# Substitutions in a minibinder against a Virgibacillus hydrolase

The target is a HAD-superfamily hydrolase, subfamily IIB, from Virgibacillus.

Target sequence: MSKKIVFIDIDGTLTTPDGRVPSSAKQAIRTARQNGHLMYLCTGRSKPEIIFSILEIGFDGEAFTMYRTTVAQFGPESGEIAVKGVDKYKAVKYVLNVLQIPREQSMAYGDGNNDIKMFEAVHYGVAMENATDDLKKVAREITTKAEDDGIMHSFKRHHLL

Starting binder sequence: SRQYVVIFLRPDLALAFEDLDPESDDEASLVLYRVTIDLEDPTIVIWEQISHEEAERILRENA

The two are predicted to dock like this:
């Protein structure tokens, strides 16, 4: 089985609308990593937003800690605008180039137009069911929503589990 | 505030990318940061600007 490198967006892809990461997604990512696949979360954030995002995510079943911290001084609205349009293409290409991983081994999961550049950098883009129409047009696969175990279903299809 | 693309390699380690010239395809315009997170107190997050050589080392060590 060929080793894959997988880039996963956080909001609306890994998380449900209420900001929770489903246990199916956590277990799928953990199992895929145990099977030798590279699993990287890829997001656009301001510095205060990065702290918030980290507190909601774990890479193994027992390391995850859920905290909610608001940094009023910076405000989430300014970070949200800048996140849209951040060029994930350069960052993903940088990782692939440094690791010398053939593009055909690369996958990405996303839900928004800010993931179009990430999909352009990889071979196989998977859009969540709740994704924008523009992202779905460039995806090779559409999986179910995060709350419907979409990450796990797609990982099973690709034999990552 | 300035925005970054952040790629988490582990729960306690990420690389952050700042693009000083977003209209160029040149990766040399990227500024790289090591972001470390204290897993016992995840509100403690340390950002350190690093060279491309150090970022490459981190990526290879965590591949």
């Amino acid at each position: 089985m060929s080793k894959k490198i997988v880039f996963i967006d956080i909001d609306g892809t890994l998380t449900t609308p209420d900001g929770r990461v489903p246990s199916s997604a956590k277990q799928a990512i953990r199992t895929a990593r145990q099977n030798g696949h590279l699993m990287y979360l890829c997001t656009g954030r301001s510095k205060p937003e990065i702290i918030f995002s980290i507190l909601e995510i774990g890479f193994d079943g027992e390391a995850f800690t859920m905290y909610r911290t608001t940094v009023a001084q910076f405000g989430p609205e300014s970070g949200e605008i800048a996140v849209k349009g951040v060029d994930k293409y350069k960052a993903v290409k940088y990782v692939l180039n440094v690791l010398q991983i053939p593009r055909e081994q690369s996958m990405a999961y996303g839900d928004g137009n800010n993931d179009i550049k990430m999909f352009e950098a990889v071979h196989y883009g998977v859009a969540m069911e709740n994704a924008t129409d523009d992202l779905k047009k460039v995806a090779r696969e559409i999986t179910t929503k995060a709350e419907d175990d979409g990450i796990m279903h797609s990982f099973k299809r690709h034999h990552l589990l | 505030s300035r925005q970054y693309v952040v790629i988490f390699l582990r729960p306690d380690l990420a690389l952050a990318f700042e693009d000083l010239d977003p209209e160029s395809d040149d990766e040399a315009s990227l500024v790289l940061y090591r972001v470390t997170i204290d897993l016992e107190d995840p509100t403690i997050v340390i950002w350190e600007q690093i060279s491309h050589e150090e970022a490459e080392r981190i990526l290879r060590e965590n591949a």

All structures and effects on binding described here are computed estimates rather than measurements.

(1) With Y4L, I7F and E27K introduced together, the predicted verdict is impaired binding relative to the reference (the best design so far, initially the starting sequence). In the binder's first strand, L4 keeps the backbone hydrogen bond to target R45, while the new phenylalanine leaves target Y40 and reaches target F7, V92 and V95. Loop residue 27 loses its hydrogen bond to target N97. The binder also shifts, and no single substitution can be blamed.

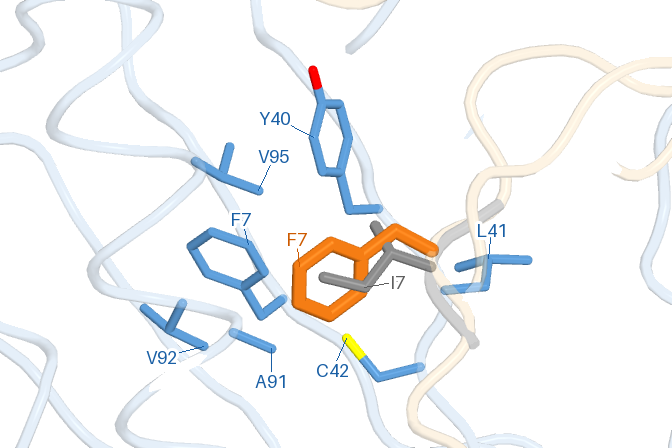
I7F is shown with the old side chain in gray, the new in orange, and target residues including F7, Y40, V92 and V95 in blue. Dashes in these pictures mark polar contacts in a single prediction; the text counts only contacts that most of the models share.

(2) Swapped into the reference, P11L boosts predicted binding and is carried forward. The loop proline has no lasting contact with the target, whereas leucine rests against target I57. The binder repositions, bringing its F8 against target I10 and its Q3 against target V83, so the gain may reflect both added hydrophobic burial and a better overall fit.

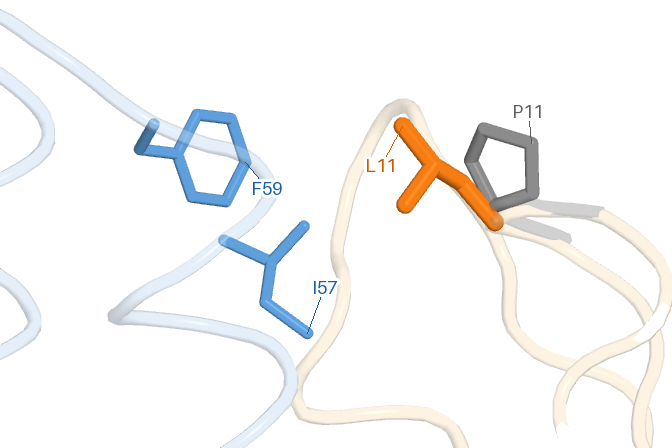
P11L is shown with target I57 and F59.

(3) After D19F, the binder shows a computed gain in affinity, and this mutant becomes the reference. The loop aspartate forms a salt bridge with target K90. Phenylalanine instead lies against target D87, K90 and A91, while binder D25 takes over the bridge. The ring plausibly covers nonpolar surface while removing a negative charge near target D87.

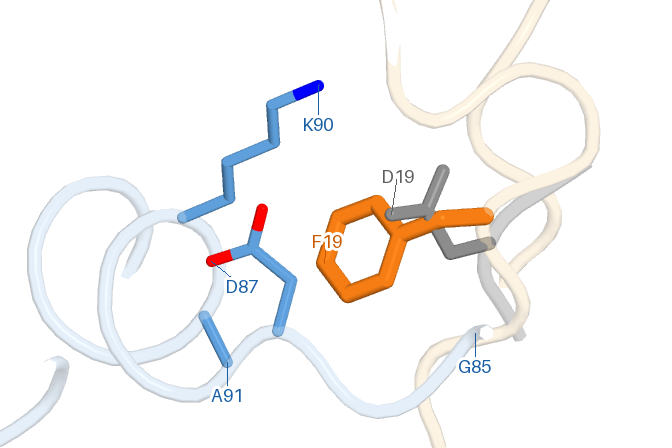
D19F is shown with target G85, D87, K90 and A91.

(4) If Q49R were made, binding would be expected to suffer. Neither side chain at this fourth-strand position engages the target consistently. Binder F8 loses contact with target I50, but the local contacts offer no explanation.

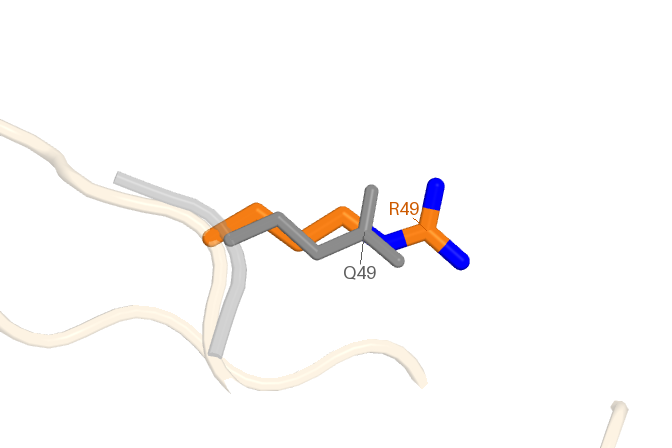
Q49R is shown, with no target residue near enough to draw.

(5) Following F8W, the modelled complex is less stable. Tryptophan preserves the first strand's backbone bond to target L41 and the packing with target L41, I50 and I54, but loses target S53. Binder Q3 and L11 also lose contacts, suggesting that the larger ring fits only at a cost elsewhere.

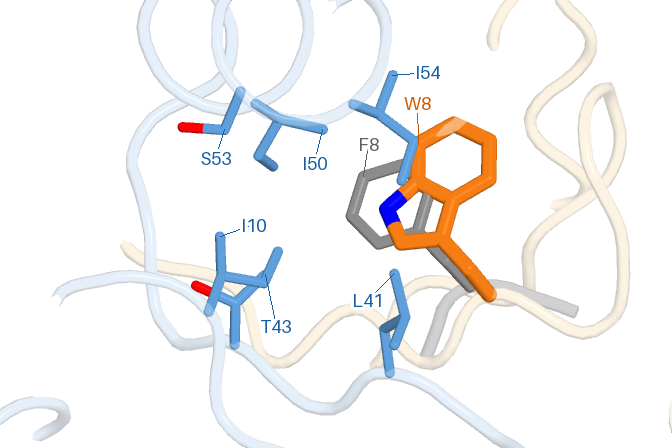
F8W is shown among target I10, L41, I50, S53 and I54.

(6) If I46T is introduced, the computed verdict is essentially no change, and the reference stands. Neither residue makes a persistent target contact from this fourth-strand site, consistent with its tolerance of a smaller, more polar side chain.

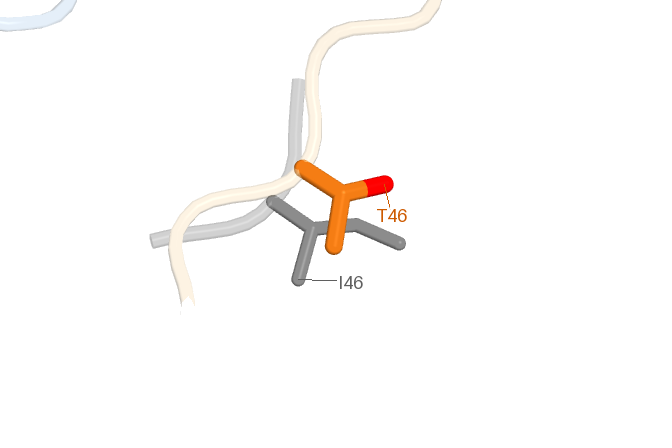
I46T is shown, with no target residue in range.

(7) Placed in the reference, Q3N leaves predicted binding about the same and is not adopted. The loop glutamine lies against target S46, V83 and V86. The shorter asparagine meets target R45 and V83 and hydrogen-bonds to the backbone of target S46, apparently an even exchange.

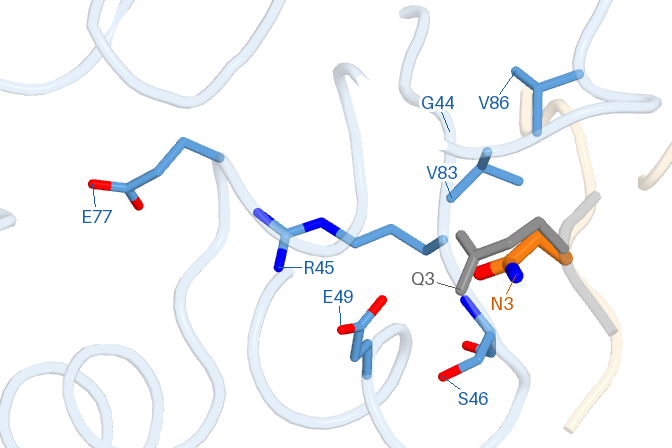
Q3N is shown with target R45, S46, V83 and V86.

(8) After F19L, the binder shows a large loss in predicted affinity. Where phenylalanine sits against target D87, K90 and A91, leucine only grazes target V86 and K90, and binder Q3 loses its packing too. Hydrophobicity alone seems insufficient here, and the broad, flat ring probably matters.

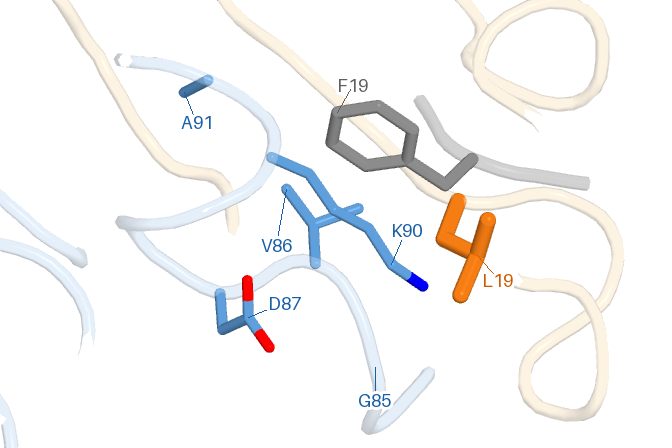
F19L is shown with target V86, D87, K90 and A91.

(9) If P42W were made, modelled binding would be compromised. The loop proline contacts target L55 and F64, whereas tryptophan meets target F52. Binder V6 and F8 also part from target I50, and binder W47 from target K47. Added bulk or lost loop rigidity may disturb the neighbouring strands.

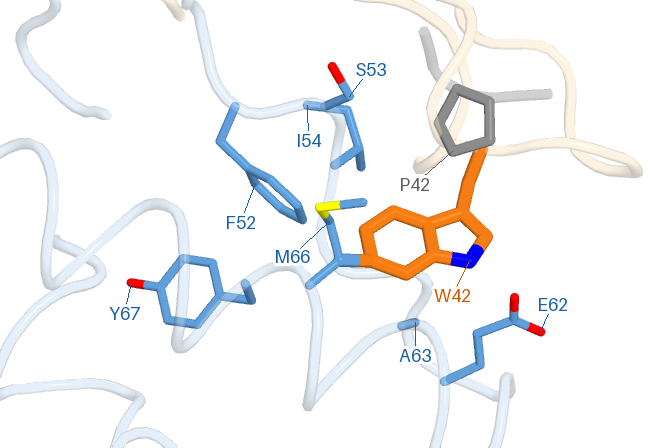
P42W is shown with target residues including F52, S53 and I54.

(10) Following V5P, the complex is predicted to be far less stable. Valine nestles among target V86, D87, K88 and A91, of which proline retains only D87. Proline also lacks an amide hydrogen and suits β-strands poorly, so it may distort the strand that pairs with the target.

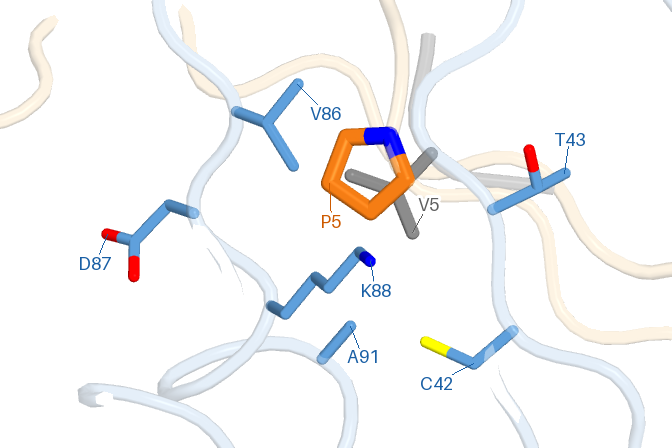
V5P is shown with target V86, D87, K88 and A91.

(11) With L32A, the predicted verdict is severe impairment. Leucine in the third strand rests on target Y94, a contact that alanine cannot sustain. Binder Q3 and V5 also lose target V86, and binder I7 loses target C42, suggesting that this leucine helps seat the wider interface.

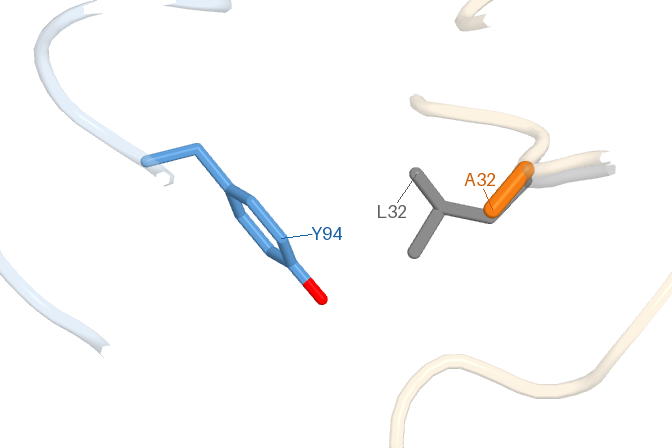
L32A is shown with target Y94.

(12) Swapped into the reference, Q3R impairs computed binding. Arginine gains a salt bridge with target E49 and a hydrogen bond to the backbone of target G44, but gives up target S46, while binder F8 loses target I50. The new polar bonds may not repay the cost of confining and desolvating a long, charged side chain.

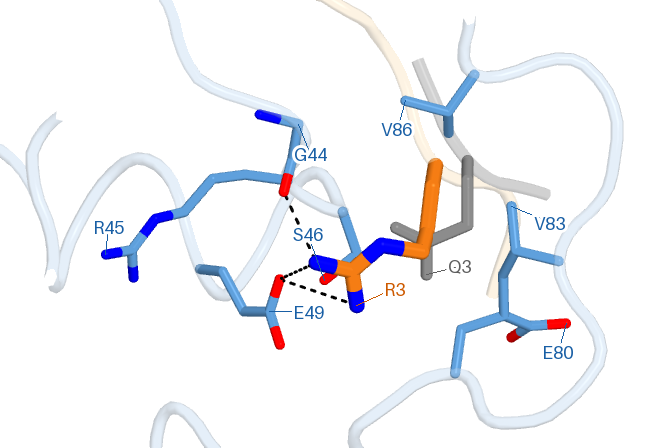
Q3R is shown with target G44, S46, E49, E80 and V83.

(13) After A63K, the binder shows a loss in expected affinity. Its terminal alanine fits against target L38 and L99, whereas lysine merely brushes target L38 and Y40. A small nonpolar group appears to suit these leucines better than a long, charged one.

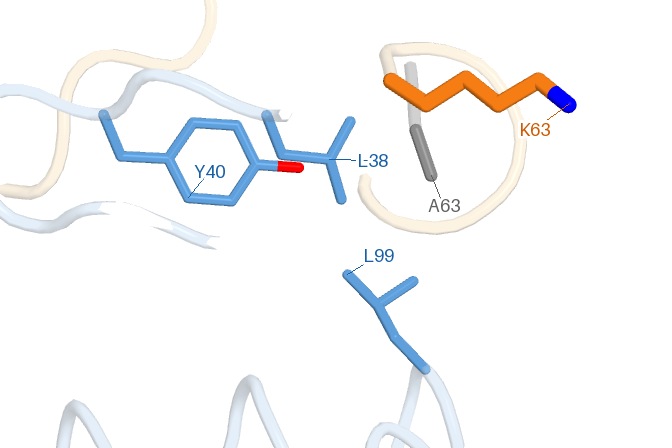
A63K is shown with target L38, Y40 and L99.

(14) If A55T were made, binding would be predicted to weaken. Threonine turns this helix position's glancing contact with target Y94 into closer packing, and binder H52 gains a hydrogen bond to that tyrosine. However, binder F8 loses target I50, and the low helix propensity of a β-branched residue may also count against the mutant.

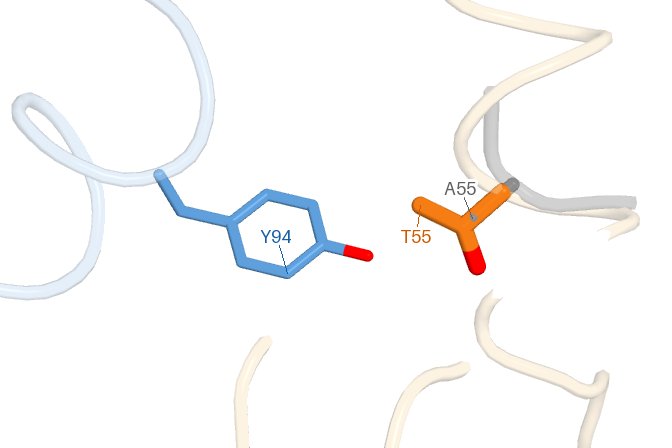
A55T is shown with target Y94.

(15) Following V45A, the computed complex is less stable. Valine in the fourth strand lightly touches target I50 and I51, and alanine only I51, while binder Q3 loses target S46. These modest differences explain little, although alanine may support the binder's sheet less well.

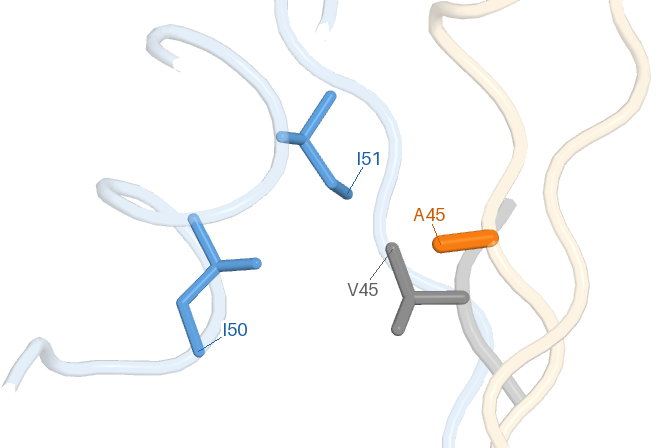
V45A is shown with target I50 and I51.

(16) If R2Q, L20P and I46T are introduced together, the predicted verdict is improvement, and all three enter the reference. Binder residue 2 still only skims target R45, S46 and K47, and positions 20 and 46 remain without lasting contacts. Elsewhere, binder E27 regains target Y94 and N97, binder F19 trades target A91 for V86, and binder D25 loses its salt bridge. The benefit seems indirect and cannot be assigned to one substitution, though I46T alone is about neutral in mutant 6.

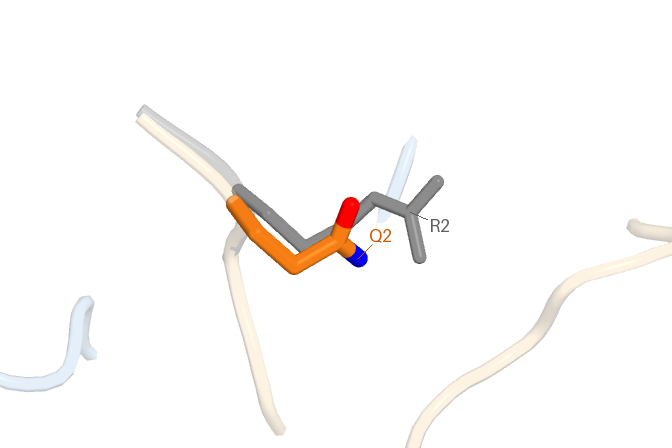
R2Q is shown, with no target residue close enough to draw.

(17) Repeated in the new reference, L32A greatly impairs predicted binding. The contact with target Y94 again disappears, as do those of binder Q3 and V5 with target V86 and binder I7 with target C42. The recurrence strengthens the inference that this leucine supports packing beyond its own site.

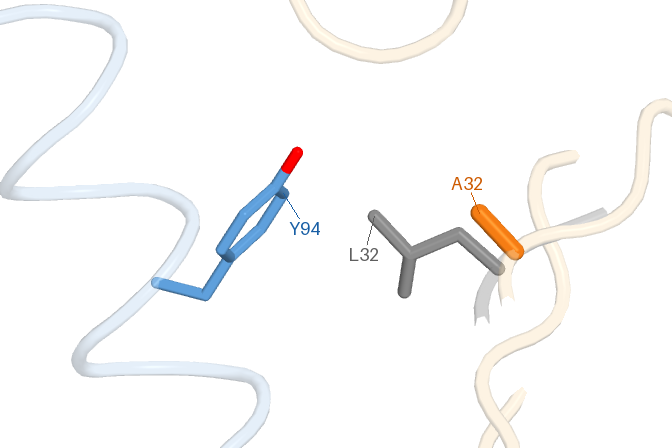
L32A is shown beside target Y94.

(18) After F8I, L39R and L59G, the binder shows a large loss in modelled affinity. Binder residue 8 keeps target L41 but loses target I10, I50 and I54, while loop residue 39 newly reaches target F64. In the helix, leucine's packing with target Y94, V95 and V98 gives way to faint glycine contacts with target V98 and L99. Lost hydrophobic packing is a plausible cause, but the individual effects cannot be separated.

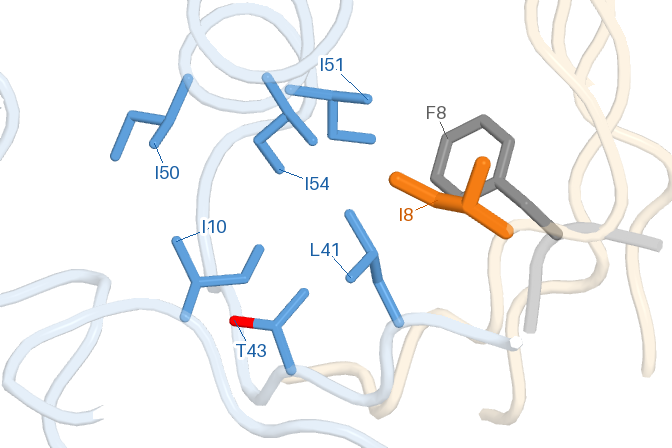
F8I is shown with target I10, L41, I50 and I54.

The best design is mutant 16, which carries R2Q, P11L, D19F, L20P and I46T. It is predicted to bind far better than the starting design, and its interface is modelled with confidence.

Final binder sequence: SQQYVVIFLRLDLALAFEFPDPESDDEASLVLYRVTIDLEDPTIVTWEQISHEEAERILRENA

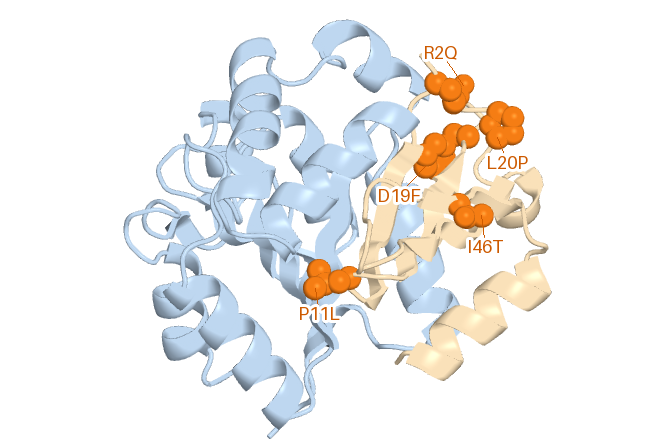
The final complex is shown with the target in pale blue, the binder in pale orange, and side chains that differ from the start as orange spheres.

Against this target, the predictions favor a binder strand whose residues 4, 6 and 8 pair through the backbone with target R45, T43 and L41. Its side chains are best kept nonpolar and well fitted, with valine at 5 against target V86 and A91 and phenylalanine at 8 against target I10, L41, I50 and I54. In the binder's loops, they favor leucine at 11 for target I57, an aromatic ring at 19 beside target D87 and K90, and a neutral amide at 3. Target Y94 calls for leucine at binder position 32, with binder L59 covering the same target helix, and target L38 and L99 suit a small nonpolar residue at 63.

The predictions disfavor proline at binder position 5, smaller side chains at 19, 32 or 45, tryptophan at 8 or 42, threonine at 55, and long basic residues at 3, 49 or 63. An added salt bridge or hydrogen bond does not ensure better predicted binding when existing packing is lost.